Reshaping a minibinder against a bacterial DUF1788 protein

The starting design is a 91-residue minibinder that lays two helices against its target, a bacterial DUF1788 domain-containing protein.

Target: MSRPDINPRARDLTWTLKALEQDLIDENGPRISTMRNYRFAIAVYDPAEEFDLRKGLSALSGRLTREGWVVHTISLHRVLLERLRRDLGEKNIERIIAREKRLAARPGGVERAASYLNEKITLLVEGPDGIAADVAGEIDTLIEENAERADRIVVFIARTGALYPFMRTSALLKHIDGRTHNLPVVLFYPGSRDGERGLSFMKVLPAFGDYRPQIYTPDSLKI

Starting design: MFVIYLALLALDSLFDLIEEENNDDDDPIDELYQLQDELQYYVYKLDESDDDDAEEIKEKIKEAADKIREIVKKYYPEYMDKVEEILKLFE

A model of the two together, with the target as the first chain:
Amino acid sequence: MSRPDINPRARDLTWTLKALEQDLIDENGPRISTMRNYRFAIAVYDPAEEFDLRKGLSALSGRLTREGWVVHTISLHRVLLERLRRDLGEKNIERIIAREKRLAARPGGVERAASYLNEKITLLVEGPDGIAADVAGEIDTLIEENAERADRIVVFIARTGALYPFMRTSALLKHIDGRTHNLPVVLFYPGSRDGERGLSFMKVLPAFGDYRPQIYTPDSLKI
Amino acid sequence: MFVIYLALLALDSLFDLIEEENNDDDDPIDELYQLQDELQYYVYKLDESDDDDAEEIKEKIKEAADKIREIVKKYYPEYMDKVEEILKLFE
Repeated sequence: MSRPDINPRARDLTWTLKALEQDLIDENGPRISTMRNYRFAIAVYDPAEEFDLRKGLSALSGRLTREGWVVHTISLHRVLLERLRRDLGEKNIERIIAREKRLAARPGGVERAASYLNEKITLLVEGPDGIAADVAGEIDTLIEENAERADRIVVFIARTGALYPFMRTSALLKHIDGRTHNLPVVLFYPGSRDGERGLSFMKVLPAFGDYRPQIYTPDSLKI
Repeated sequence: MFVIYLALLALDSLFDLIEEENNDDDDPIDELYQLQDELQYYVYKLDESDDDDAEEIKEKIKEAADKIREIVKKYYPEYMDKVEEILKLFE
């Protein structure tokens, strides 16, 4: 039933990061590709290994930087919180929290509280002018600041779990399509792979199919 | 509850601020990040749990939050008011 312990370095995350590094440093340019976003990949990892990813991604970024790459990691928890603070403000966030608590305290109020917060937050962040625009804007700035080295830029999108439950990762992928200027981009996806096409976000959402980017998935995260 | 997920965002961002302002304290900040990542994982596990598993998961959440309080009180006491404001949202 279990995998043999032949390779002590066969931890799922270690495999993923090594596979990505090999493909990114190819002498002919990064070997990650899609049908429309030439060099966009998804790397699936176990949500329980989030801290290991934080450390592993920092180490990978350091190695790439020493090899002459411009490496930028877009951390989605920061992007989302900055958007909420900018668009709502601290007082409105406090009012939303207080109203959610009042709604949840009533009989049958949990669904109304979730619907209220979803309307106030998800509609703000999920569309083409939400988080996807913020990510695209960071990429635009990165290109402007590094124009002389544009063929040496790598973007990592991390902390994707922070989007749950405020917005679907599929919405981010949909709206960022065509806005990455063919830079090599790797989005780290906490979850599991269901069949050949589906991904289950945080191992809690039903699998959503038809992801077009190249997907790196260790065997233990395949359903 | 969306409130608890907002608390996770705020906590992760607070630890980023602590790291930026205290760049020479590698060991305590790494432990805070590890506890935050564990807290995030247990919050998500609680969402998928049935009633039989929820009590054990809630104990793990409380244990992680208490360890965060201890570390911040010892190493970064100037952030204690803000940390406590956030951590109470997990109760």

On binder helix 1, Phe2, Val3, Tyr5, Leu6 and Leu9 cover a largely hydrophobic target patch that includes Leu80, Ile97, Leu117 and Phe166. Binder Asp12 and, on helix 2, Asp37 both form salt bridges with target Arg54 and Arg159. Helix 2 also runs past target Phe51 and Tyr164.

All structures and binding effects here are computed estimates that experiments would have to confirm. Each step makes its swaps in the working design, the best binder so far, and is compared with it.

1. Do p.Asp12Glu and p.Asp37Tyr make binding tighter or looser? Tighter, by prediction, and both are carried forward. Binder Glu12 keeps the salt bridge to target Arg159, while binder Glu19 takes over the one to Arg54. Binder Tyr37 gives up its predecessor's salt bridges but lies against target Glu50, Phe51 and both arginines, hydrogen bonding to Arg54. A broad ring may suit this surface better than an acid beside Glu50, though neither swap is tested alone.

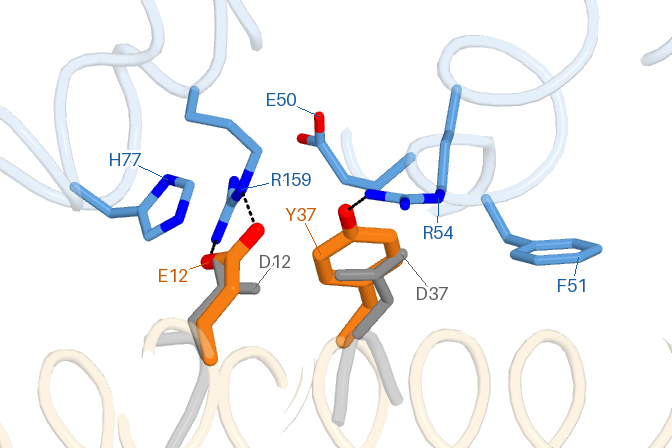
The swaps p.Asp37Tyr and p.Asp12Glu with target Glu50, Phe51, Arg54, His77 and Arg159; in close-ups, old side chains are gray, new ones orange and target residues blue. Dashes in these pictures mark polar contacts in a single prediction; the description keeps to bonds found in a majority of the models.

2. What is the expected effect of p.Glu19Trp with p.Tyr37Leu? Binding is likely much impaired, so the working design stays. Binder Trp19 loses the salt bridge to target Arg54 and finds no lasting partner. Binder Leu37 reaches only target Glu50, leaving Phe51 and the arginines without the ring's cover.

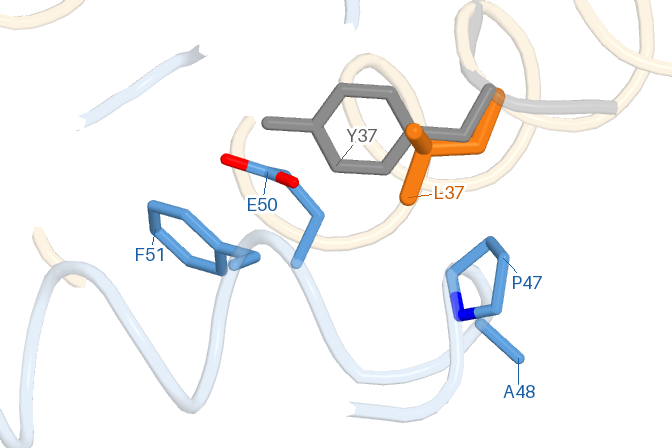
The swap p.Tyr37Leu, with the old binder laid onto the new pose, near target Pro47, Ala48, Glu50 and Phe51.

3. Do p.Glu12Asn, p.Tyr33Gln and p.Glu48Phe make the binder stickier? No, it is predicted to be less sticky. Binder Asn12 hydrogen bonds to target His77 and Arg159 but cannot form a salt bridge, and binder Gln33 loses the hydrogen bond to Arg54. Binder Phe48 gains packing on target Tyr164, Val204 and Leu205, apparently too little to compensate.

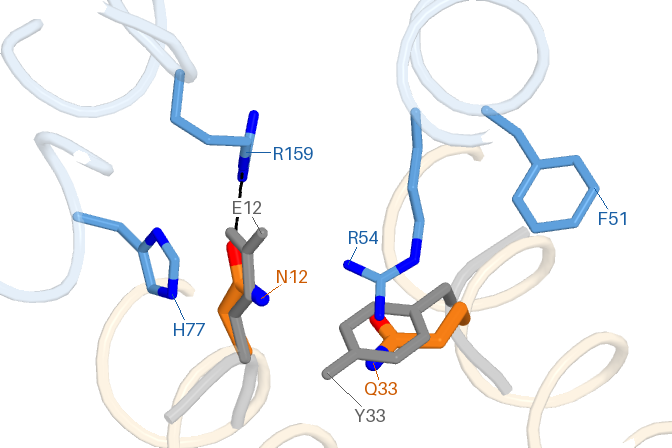
The swaps p.Glu12Asn and p.Tyr33Gln with target Phe51, Arg54, His77 and Arg159.

4. Would you expect p.Tyr33Phe, p.Gln34Arg and p.Tyr44Lys to help engagement? No, it looks about the same in the model, and none is kept. Binder Phe33 still rests on target Phe51 and Arg54, suggesting that the lost hydroxyl is dispensable. Binder Arg34 touches Phe51 as glutamine does, while binder Lys44 holds target Tyr164 but releases Met202.

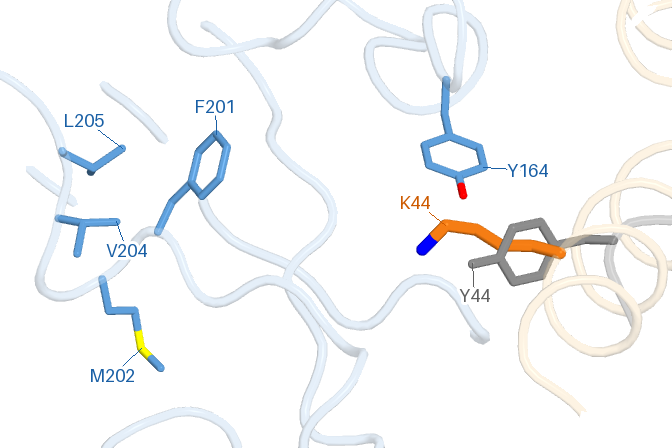
The swap p.Tyr44Lys with target Tyr164, Phe201, Met202, Val204 and Leu205.

5. Can p.Glu12Val with p.Gln34Met be regarded as beneficial? No, the pair is computed to be detrimental. Binder Met34 preserves the contact with target Phe51, but the short, uncharged Val12 touches only target His77. The missing salt bridge to Arg159 is the likelier cost.

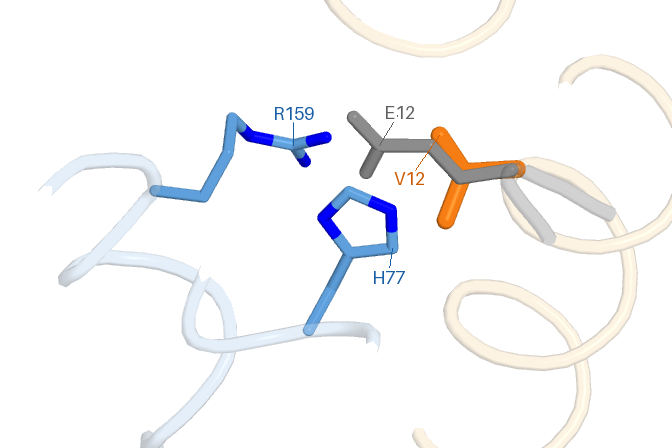
The swap p.Glu12Val with target His77 and Arg159.

6. Would a variant with p.Tyr5Leu, p.Tyr37His and p.Asp47Ser outcompete the working design? No, it is predicted to lose by a wide margin. Binder Leu5 keeps target Pro165 and Phe166 but loses Tyr164, and binder Ser47 drops the hydrogen bond to that same tyrosine. The smaller ring of binder His37 no longer meets target Arg54. Both helices thus give up contacts.

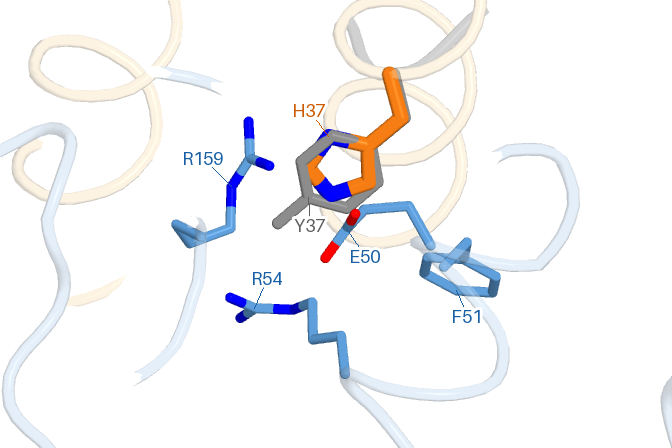
The swap p.Tyr37His with target Glu50, Phe51, Arg54 and Arg159.

7. Do p.Phe2Tyr, p.Tyr5Leu and p.Gln40Asn tighten or loosen binding? They are predicted to loosen it greatly, and the binder cannot be placed reliably. In the working design, Phe2 and Tyr5 flank target Phe166, and Gln40 hydrogen bonds to target Arg159. Adding a hydroxyl in greasy surroundings, removing a ring or shortening the amide could each hurt, but no new contacts can be read.

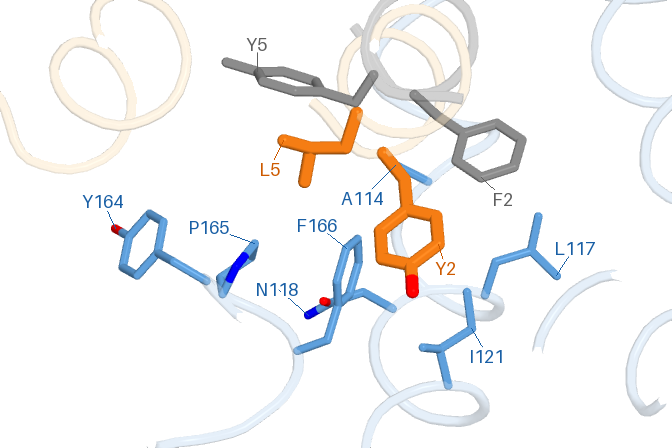
The swaps p.Phe2Tyr and p.Tyr5Leu with target Leu117, Ile121, Tyr164, Pro165 and Phe166.

8. What should we expect from p.Leu9Ile, p.Tyr33Gln and p.Glu48Val? Binding is likely much impaired. Binder Ile9 keeps leucine's partners, target His77, Leu80, Leu81 and Phe166, and binder position 48 remains marginal. However, binder Gln33 only grazes target Phe51 and Arg54, and binder Tyr37 slips off Phe51. The damage plausibly lies on helix 2.

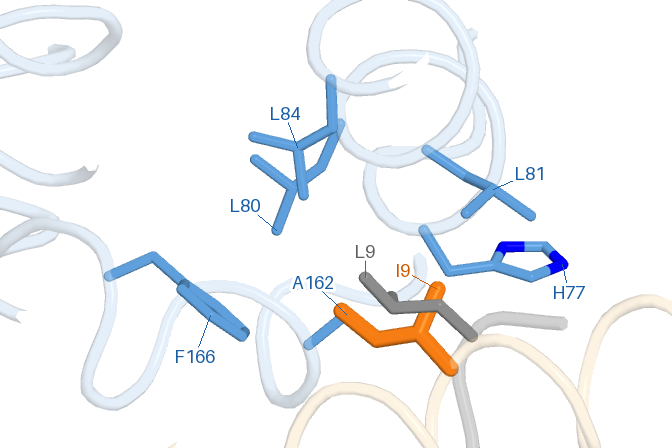
The swap p.Leu9Ile with target His77, Leu80, Leu81 and Phe166.

9. Is the binder stickier with p.Tyr5Thr and p.Leu9Arg? No, it is modelled as far less sticky. Binder Thr5 retains only target Phe166, losing Tyr164 and Pro165. Binder Arg9 brings a charge to a hydrophobic site and leaves target Leu80 and Phe166. Nearby, binder Glu12 and Asp16 both lose hold of target His77.

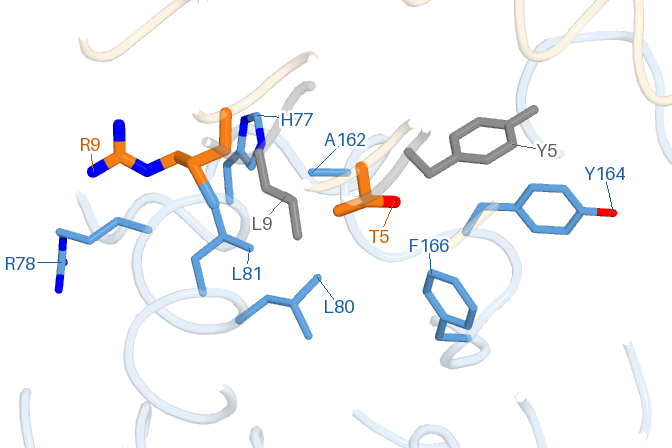
The swaps p.Leu9Arg and p.Tyr5Thr with target His77, Leu80, Leu81, Tyr164 and Phe166.

10. Should p.Glu12Gln, p.Asp16Phe and p.Asp47Ser help the binder engage? No, they are expected to hinder it severely, and no trustworthy arrangement emerges. They remove three binder acids, which pair with target Arg159, His77 and Tyr164 respectively. Losing these polar anchors together may be the cause.

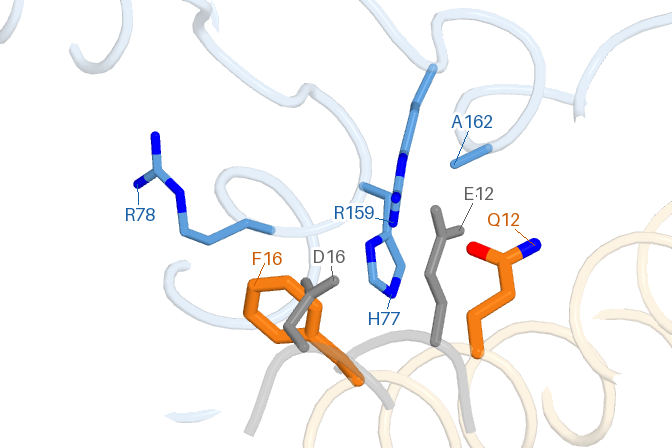
The swaps p.Glu12Gln and p.Asp16Phe with target His77, Arg78, Arg159 and Ala162.

11. Are p.Glu12Tyr and p.Asp30Trp beneficial for engagement? No, they are predicted to be strongly detrimental. Binder Tyr12 still touches target His77 and Arg159, and binder Trp30 still touches target Phe51, but the salt bridges these positions make to Arg159 and Lys55 vanish. Binder Asp16 picks up both target arginines, yet Tyr37 loses target Glu50 and Phe51. Bulk seems a poor substitute for charge here.

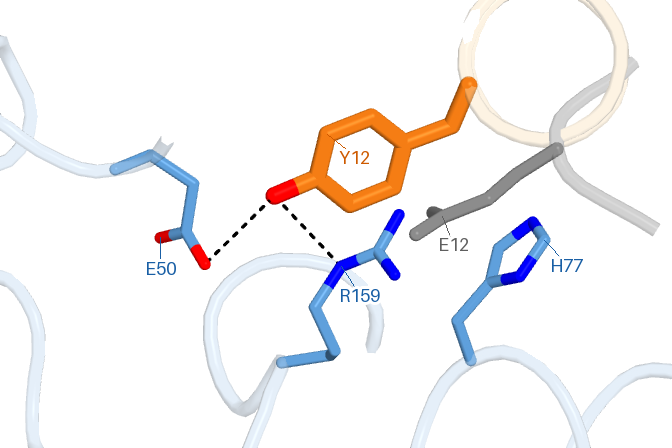
The swap p.Glu12Tyr with target Glu50, His77 and Arg159.

12. Would p.Glu12Arg with p.Tyr33Ala outcompete the working design? No, the prediction puts it far behind, with no dependable docking position. Binder Arg12 puts a positive charge where glutamate pairs with target Arg159, and binder Ala33 removes the ring covering target Phe51 and Arg54. Repulsion and lost packing are both plausible.

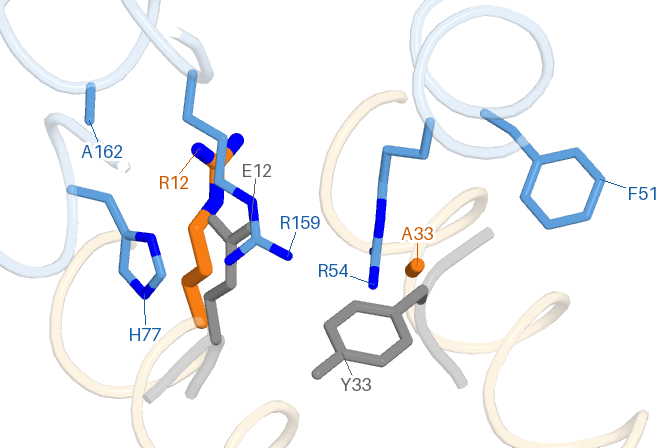
The swaps p.Glu12Arg and p.Tyr33Ala with target Phe51, Arg54, His77 and Arg159.

13. Do p.Leu6Phe, p.Leu9Ile and p.Ala10Met give tighter or looser binding? Tighter, in the model, and all three join the working design. Where binder Leu6 touches only target Phe166, Phe6 also reaches Ile96, Ile97, Leu117 and Ile121. Binder Met10 spans target Leu81 and Ile97, whereas alanine only brushes Leu81, and binder Ile9 keeps the same partners. Fuller hydrophobic packing probably outweighs the hydrogen bonds that binder Tyr33 and Tyr37 lose to target Arg54, though the credit cannot be divided.

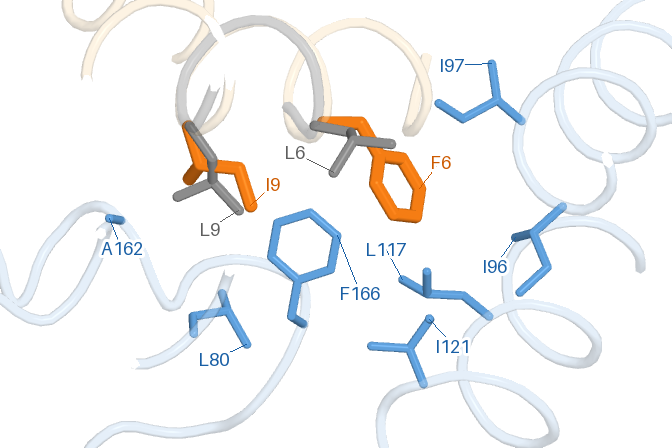
The swaps p.Leu9Ile and p.Leu6Phe with target Leu80, Ile96, Ile97, Leu117, Ile121 and Phe166.

14. What outcome is expected from p.Glu12Trp with p.Asp16Ser? Binding is likely much impaired. Binder Trp12 lies against target His77 and Arg159 without a salt bridge, and binder Ser16 loses the hydrogen bond to His77. Further up the helix, binder Val3 also parts from target Ile97.

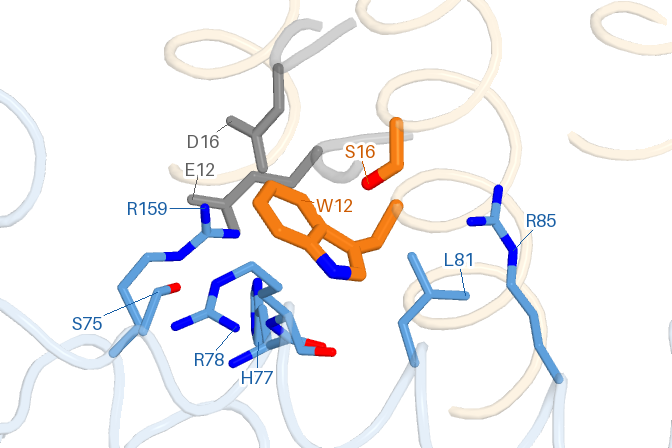
The swaps p.Glu12Trp and p.Asp16Ser with target His77, Arg78, Leu81 and Arg159.

15. Do p.Ile9Leu, p.Glu12Lys and p.Tyr44His make the binder stickier? No, it is computed to be far less sticky. Binder Leu9 restores a residue that served earlier, and binder His44 keeps target Tyr164 and Met202 while losing the hydrogen bond to the Gly161 backbone. Binder Lys12 is the main suspect, since it sits close to the like charge of target Arg159. The binder shifts, and its Phe6 leaves target Ile96 and Leu117.

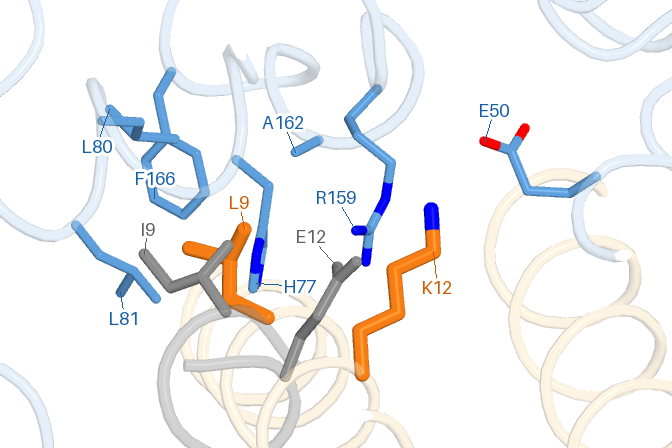
The swaps p.Ile9Leu and p.Glu12Lys with target His77, Leu80, Leu81, Arg159 and Phe166.

16. Would you expect p.Phe2Trp, p.Ile9Tyr and p.Tyr37Asn to help? No, they are predicted to hinder engagement greatly. Binder Trp2 loses target Glu100 and Ala113. Binder Tyr9 gains hydrogen bonds to the target backbone at Ala162 and Leu163 but leaves Leu81. Binder Asn37 bonds to the backbone of target Ala48, yet abandons Phe51 and both arginines. The new hydrogen bonds apparently do not repay the lost packing.

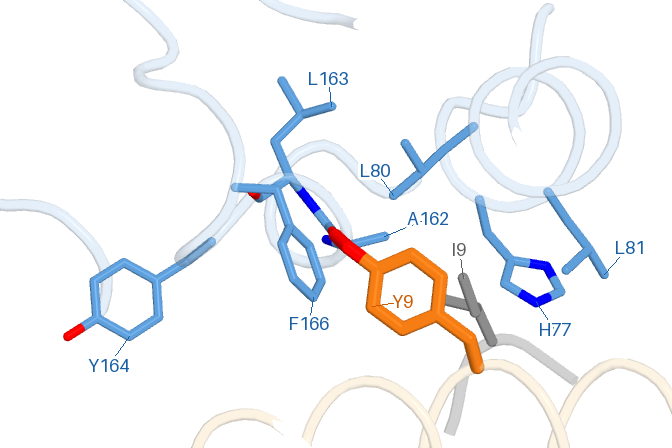
The swap p.Ile9Tyr with target His77, Leu80, Leu81, Ala162, Leu163 and Phe166.

17. Can p.Met10Val, p.Glu19Arg and p.Gln36His be called beneficial? No, they are modelled as strongly detrimental. The shorter binder Val10 loses target Leu81 and Ile97, and binder Arg19 reverses the charge that pairs with target Arg54. Binder position 36, already peripheral, makes no stable contact as histidine. The binder also shifts on the target.

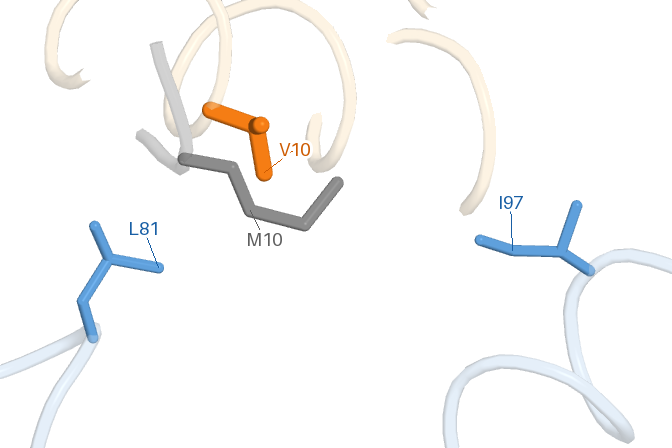
The swap p.Met10Val with target Leu81 and Ile97.

The best design is the one from step 13, carrying p.Leu6Phe, p.Leu9Ile, p.Ala10Met, p.Asp12Glu and p.Tyr37 in place of Asp37. It is predicted to bind far better than the start, with a confidently modelled interface.

Final design: MFVIYFALIMLESLFDLIEEENNDDDDPIDELYQLQYELQYYVYKLDESDDDDAEEIKEKIKEAADKIREIVKKYYPEYMDKVEEILKLFE

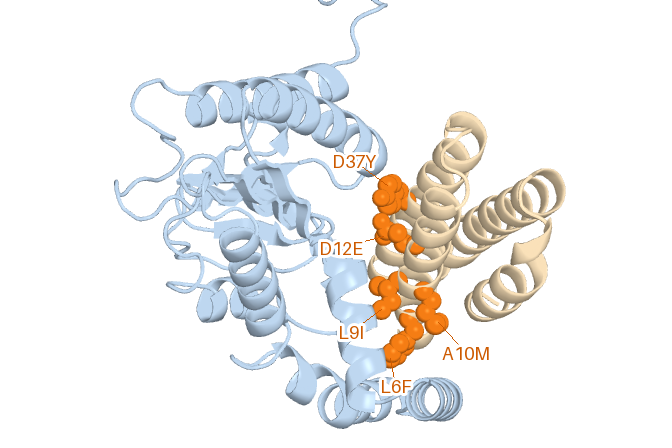
The whole final complex, with the target pale blue, the binder pale orange and side chains that differ from the start as orange spheres.

Because swaps always come in groups, preferences at single positions are inferences. On binder helix 1, the predictions favor a well-filled hydrophobic face against the target patch around Leu81, Ile97, Leu117 and Phe166: rings at Phe2, Tyr5 and Phe6, isoleucine or leucine at 9, and the long Met10. They then favor acids, with binder Glu12 at target Arg159, Asp16 at His77 and Glu19 at Arg54. On helix 2, they favor tyrosine at 37 and an aromatic ring at 33, covering target Phe51 and Arg54, while binder positions 34 and 44 appear more tolerant. They argue against removing the negative charge at binder position 12, placing positive charges opposite the target's arginines, putting arginine or tyrosine at 9, and shrinking the side chains at 5, 10 or 37.